The starting design is a nanobody that sits against a helical face of its target, a bAvd-like domain-containing protein from Desulfobacterales. No binding was measured; every structure and outcome here is a computed prediction.

Target: MTLQTGDIHALTRVYDLLLWIIPVLEKYPKTQKFLLADRIETGLLDIQDLLLQAVYTKQKLQALHQSNMRLEQIRFLIRLSKDLRFLGLKQYEHASGRVDEIGREIGGWIRHCRGRETQ

Starting nanobody: DVQLVESGGGLVQPGGSLRLSCAASGRTFSNDPTGWFRQAPGKEREFVVAILRTGTTIDAVSLEGRFTISRDNAKNTVYLQINSLRPEDTAVYYCASARIIPVDLPLTPEGFDYWGQGTLVTVSS

Predicted complex (target, then binder):
Amino acid sequence: MTLQTGDIHALTRVYDLLLWIIPVLEKYPKTQKFLLADRIETGLLDIQDLLLQAVYTKQKLQALHQSNMRLEQIRFLIRLSKDLRFLGLKQYEHASGRVDEIGREIGGWIRHCRGRETQ
Amino acid sequence: DVQLVESGGGLVQPGGSLRLSCAASGRTFSNDPTGWFRQAPGKEREFVVAILRTGTTIDAVSLEGRFTISRDNAKNTVYLQINSLRPEDTAVYYCASARIIPVDLPLTPEGFDYWGQGTLVTVSS
């Protein structure tokens, strides 16, 4: 079984970000792990789930729009992490760039689904 | 550090029903994707059904909806309800879980990190 096109690109970007960011989040101060690090990790895991729903179910647009909403929350939390100095500037720029890539892939997937819907 | 134990297998007549349990221990398991796989004699392990982090379920189309997965987070247990059992459903059934699902092999045996030892379901007349 092979995933193709925008669905595999978005899933790949989320997976790669999870692999990179989880060890980084583990270094947050213990008092902030439940308030900030856990929310970032959980939000990305929720996006993974929503993208899998978009692959395997007929509710593609709903799942993709929910993924966008969660991604915006994660973008805010990553910026907050930088402002609180839990992320260095280079880490922030890397994470922010990865989030932007995920957003572009989800957006392309949404446009593909809407193109089929409108014909 | 995660252990999965299946139970509920046994001998059942065609047309019957069976409920398998997958009890998890070693850490909290609410929300991790959990799936059921099966392996018939001489065949490769195949995907049956999964429940995702948000509760969405995905089943193998070839199984015609006869297999239903559910999760009880209070008991750290995932269930597989098998209805209208057929002789071709005879197999060892495994539960598996993962926190992160690899993108190149989603919902395949290689995509799951933790596995139970399996429970045998035999369907005979």

Numbering is sequential along each chain, not by an antibody scheme. The binder's CDR2 lies along target Leu45, Asp46, Asp49, Gln53 and Tyr56, while CDR3 reaches from target Tyr15 and Leu18 to Glu41, Gln48, Leu52 and Tyr56. Each trial mutates the binder and is compared with the best design so far, the incumbent.

We begin with tyrosine in place of Arg53, serine in place of Thr56 and lysine in place of Ile101. Arg53 forms a salt bridge with target Asp46, Thr56 hydrogen-bonds to target Gln53, and Ile101 rests on target Leu52. Relative to the incumbent, predicted binding deteriorates. No reliable pose emerges. Losing the salt bridge or putting a charge against leucine could be responsible, but we cannot separate them.

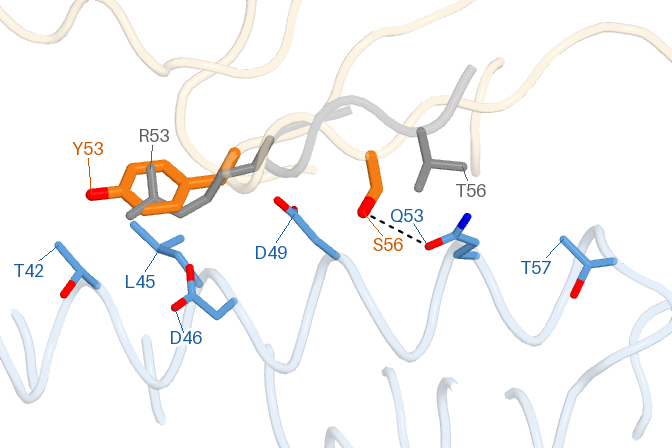
Tyr53 and Ser56 near target Asp46, Asp49 and Gln53, with old side chains gray, new ones orange and target residues blue. The close-ups each come from a single predicted structure, whose polar contacts are dashed; only those that persist from model to model count as bonds in the text.

Next comes valine in place of Thr56, which both packs against and hydrogen-bonds to target Gln53. Predicted affinity is neither gained nor lost, so the incumbent stays. Valine keeps the packing, and binder Pro102 settles against target Tyr15. Since valine has threonine's shape without its hydroxyl, the hydrogen bond appears dispensable.

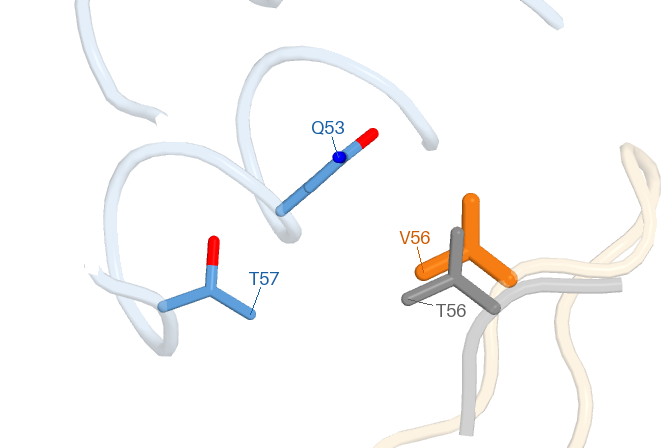
Valine in place of Thr56, beside target Gln53 and Thr57.

Now take aspartate in place of Arg53, leucine in place of Thr56 and isoleucine in place of Leu107. The old residues meet target Asp46 and Asp49, Gln53, and Tyr56, respectively. Predicted binding is far lower, and the placement becomes uncertain. An aspartate facing two target aspartates should be repelled, though the other mutations may contribute.

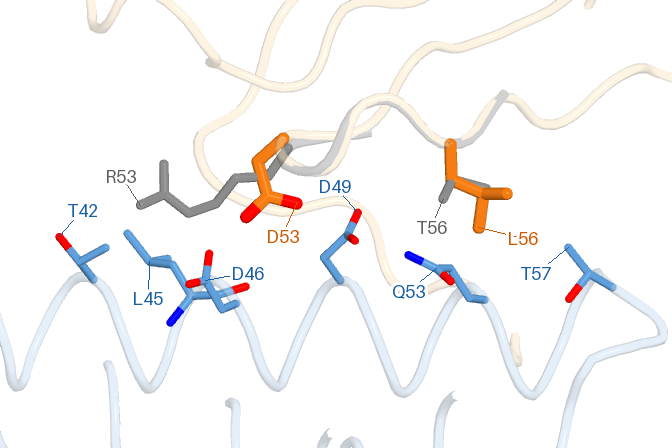
Asp53 and Leu56, overlaid on the incumbent's pose, near target Asp46, Asp49 and Gln53.

The following trial puts lysine in place of Leu107, the CDR3 residue lying against target Tyr56. Modelled binding deteriorates. Without a dependable pose, we can only suppose that leucine suits the aromatic ring better in this setting.

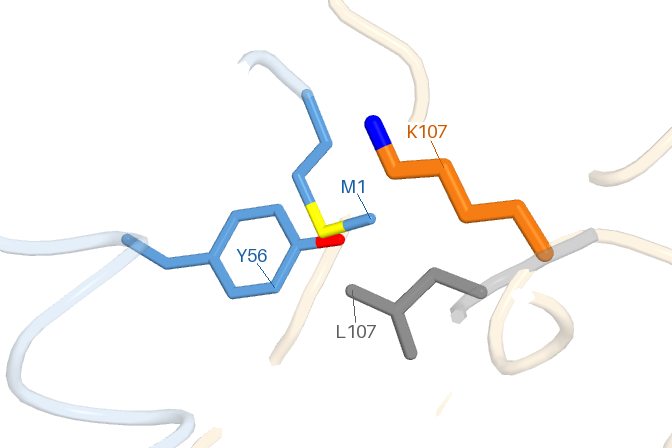
Lysine in place of Leu107, with target Met1 and Tyr56.

In CDR1 we try arginine in place of Phe29, which has no lasting contact with the target. The mutation brings neither gain nor loss in expected affinity and is not kept. Arg29 does form a salt bridge with target Glu41. That acid already pairs with binder Arg99, so a second partner may add little.

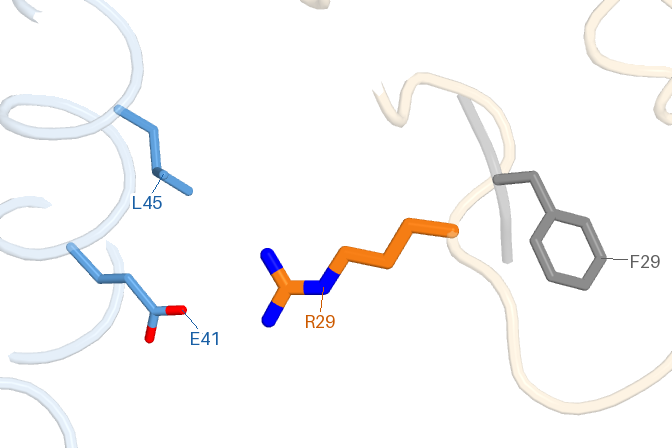
Arginine in place of Phe29, near target Glu41 and Leu45.

Consider glycine in place of Leu52, arginine in place of Thr54 and valine in place of Thr56. Binder Leu52 and Thr54 lie against target Asp49, and both threonines hydrogen-bond to target Gln53. Computed binding is much lower, with no settled pose. Valine alone was tolerated, so suspicion falls on the other two mutations or on the combination.

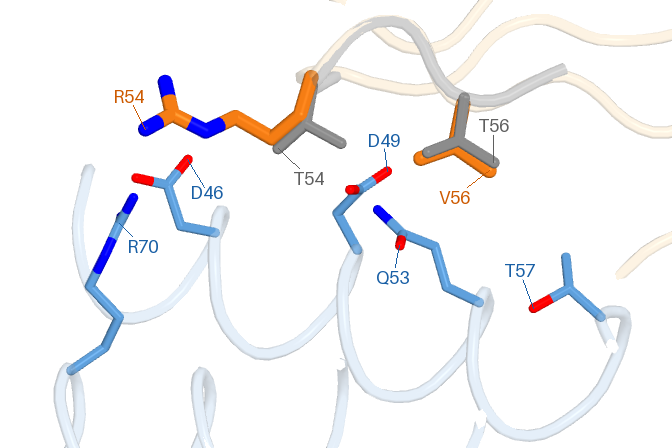
Arg54 and Val56, overlaid on the incumbent's pose, near target Asp46, Asp49, Gln53 and Arg70.

Then comes arginine in place of Pro102, which only grazes target Tyr15. Predicted binding improves, and this variant becomes the incumbent. Arginine also just brushes the ring, so the contacts do not explain the gain. Removing proline's backbone constraint may let the loop sit more comfortably.

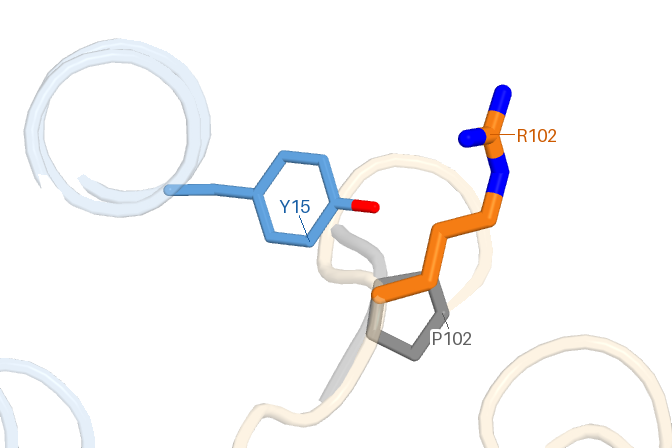
Arginine in place of Pro102, beside target Tyr15.

On this background we put leucine in place of Ile101, methionine in place of Arg102 and tryptophan in place of Leu107. Ile101 makes a backbone hydrogen bond to target Gln48, Arg102 skims target Tyr15, and Leu107 leans on target Tyr56. As a result, predicted affinity is lost. Leu101 keeps the backbone bond, Met102 makes no stable contact, and Trp107 both packs against and hydrogen-bonds to target Tyr56. Giving up Arg102 may outweigh that extra bond.

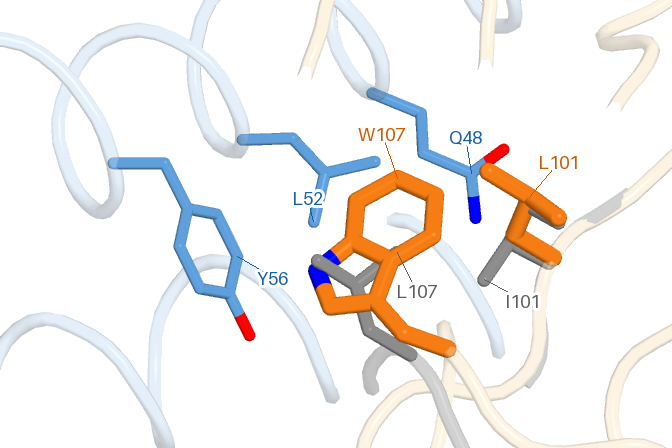
Leu101 and Trp107, with target Gln48, Leu52 and Tyr56.

The next trial has glutamine in place of Arg53, serine in place of Arg99 and isoleucine in place of Leu107. The arginines pair with target Asp46 and Glu41, respectively, and both lie against target Leu45; Leu107 meets target Tyr56. Expected binding is far lower, and the pose is unresolved. Removing two salt bridges at once is a plausible cause, although neither is tested alone.

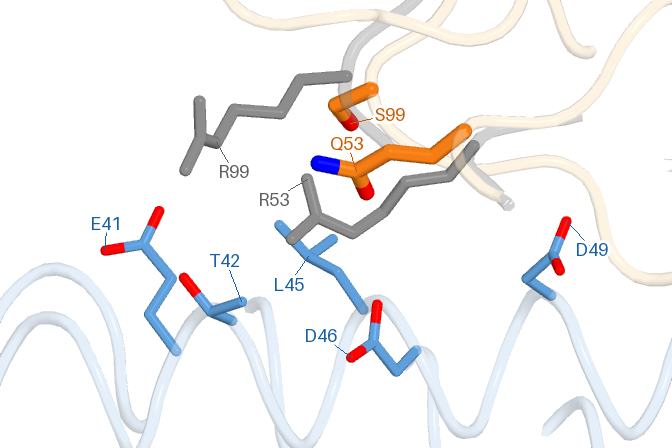
Gln53 and Ser99, overlaid on the incumbent's pose, near target Glu41, Leu45 and Asp46.

We return to lysine in place of Leu107, the neighbour of target Tyr56, now with Arg102 present. Predicted binding deteriorates against the incumbent. Lysine still lies on the ring, but other contacts shift: binder Thr54, Ile100 and Asp104 pick up target Gln53, Ile22 and Leu11, respectively, while binder Val103 leaves Leu11. These changes offer no clear reason for the decline.

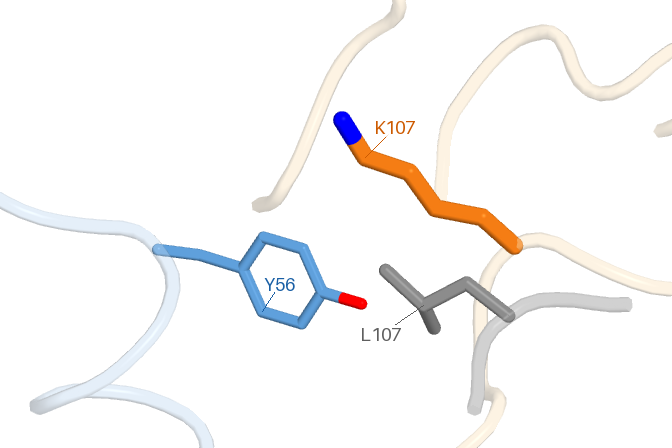
Lysine in place of Leu107, beside target Tyr56.

Now we test arginine in place of Thr54 by itself; the threonine touches and hydrogen-bonds to target Asp49. Predicted affinity is gained, giving a new incumbent. Arg54 stretches across target Asp46, Asp49 and Leu50, bonds to Asp49 through the backbone, and hydrogen-bonds to target Gln66. Its reach and positive charge probably suit this acidic patch, despite the like charge of target Arg70 nearby. Its earlier setback therefore seems to reflect the surrounding sequence.

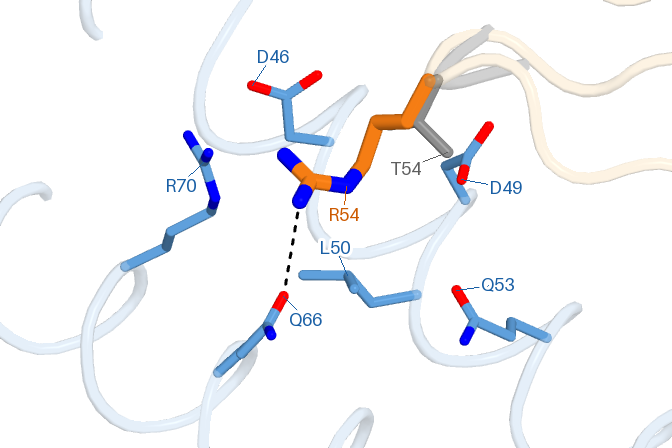
Arginine in place of Thr54, among target Asp46, Asp49, Leu50, Gln66 and Arg70.

Staying in CDR2, take arginine in place of Leu52, aspartate in place of Arg54 and threonine in place of Ile58. Binder Leu52 meets target Asp49, Arg54 spans the acidic patch, and Ile58 rests on target Tyr56. Modelled binding is much lower, with no trustworthy placement. Charge repulsion at Asp54 and weaker hydrophobic packing at Thr58 are both candidates.

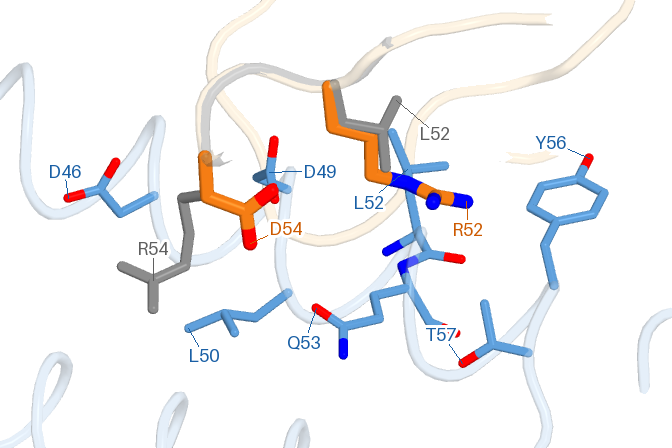
Asp54 and Arg52, overlaid on the incumbent's pose, near target Asp46, Asp49 and Tyr56.

In CDR3 we put threonine in place of Ile100, which nestles against target Tyr15 and Leu18. Computed binding deteriorates. Threonine keeps Tyr15 and adds a hydrogen bond to target Gln48, but loses Leu18. The polar bond apparently cannot repay the lost hydrophobic contact.

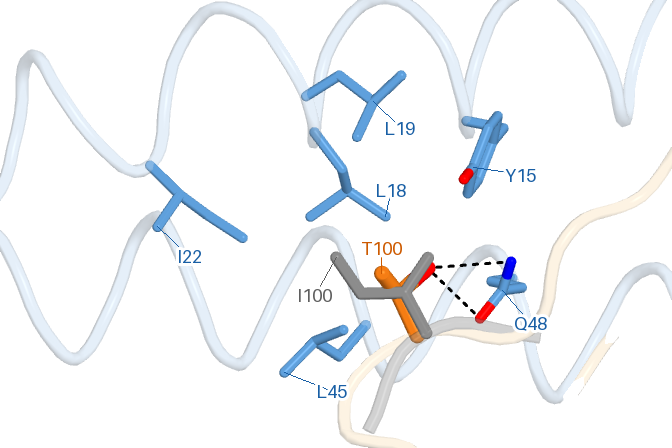
Threonine in place of Ile100, near target Tyr15, Leu18 and Gln48.

Another trial places isoleucine in place of Thr56, the hydrogen-bonding partner of target Gln53. Some predicted affinity is lost. Isoleucine packs on Gln53 without the bond, and binder Pro106 parts from target Leu3. Because valine also lacked the bond yet was tolerated, the extra bulk is the likelier problem.

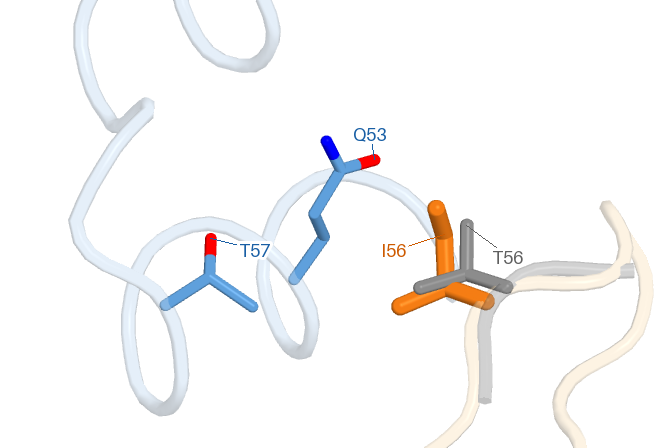
Isoleucine in place of Thr56, beside target Gln53 and Thr57.

Now combine valine in place of Thr56, glycine in place of Leu105 and lysine in place of Leu107. Thr56 bonds to target Gln53, Leu105 has no persistent contact, and Leu107 lies on target Tyr56. Predicted binding is higher, and all three are kept. Val56 packs on Gln53, Lys107 stays on Tyr56, and Gly105 just reaches that ring. Binder Leu52, Val103 and Pro106 lose contact with target Asp49, Leu11 and Leu3, respectively. Glycine may let the loop accommodate a lysine that was unfavorable alone, but no variant isolates its effect.

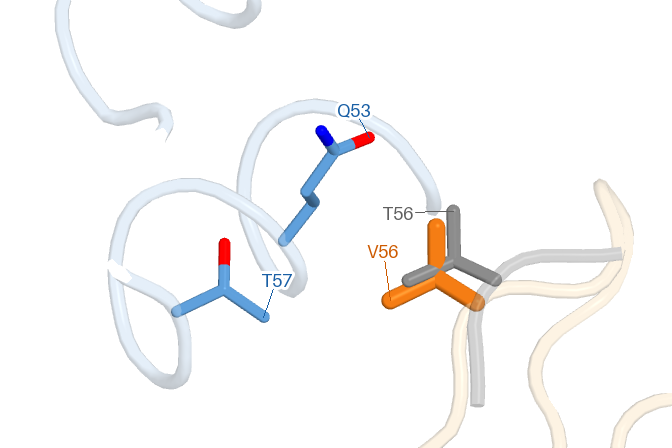
Valine in place of Thr56, with target Gln53 and Thr57.

This is the best design overall. It carries Arg54, Val56, Arg102, Gly105 and Lys107, has a confidently modelled interface, and is predicted to bind far better than the start.

Final nanobody: DVQLVESGGGLVQPGGSLRLSCAASGRTFSNDPTGWFRQAPGKEREFVVAILRRGVTIDAVSLEGRFTISRDNAKNTVYLQINSLRPEDTAVYYCASARIIRVDGPKTPEGFDYWGQGTLVTVSS

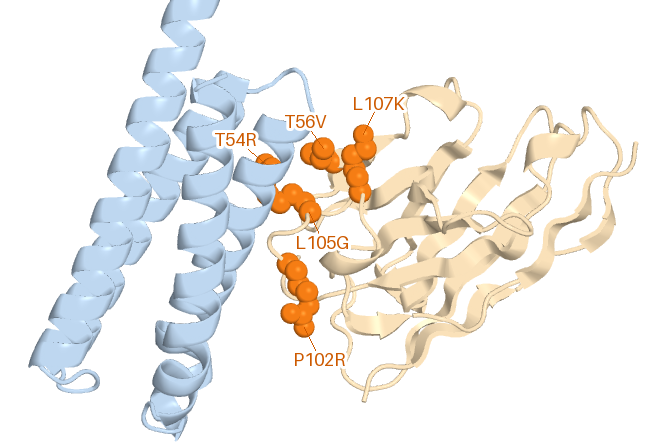
The final complex, with the target pale blue, the binder pale orange and the changed side chains as orange spheres.

What does this target want? The predictions favor long, positive side chains along its acidic stripe: binder Arg99 at target Glu41, and binder Arg53 and Arg54 at target Asp46 and Asp49. They favor hydrophobic packing alongside, with binder Ile100 on target Tyr15 and Leu18, Ile101 on target Leu52, and Ile58 and Pro106 on target Tyr56. Of these, only Arg54 and Ile100 are supported by single mutations. Binder position 56 suits a small branched residue, and position 102 prefers arginine to proline.

The predictions argue against a smaller polar residue at binder position 100, extra bulk at 56, lysine at 107 as a lone mutation and, less certainly, acids at 53 or 54. An added hydrogen bond or salt bridge does not by itself promise stronger predicted binding.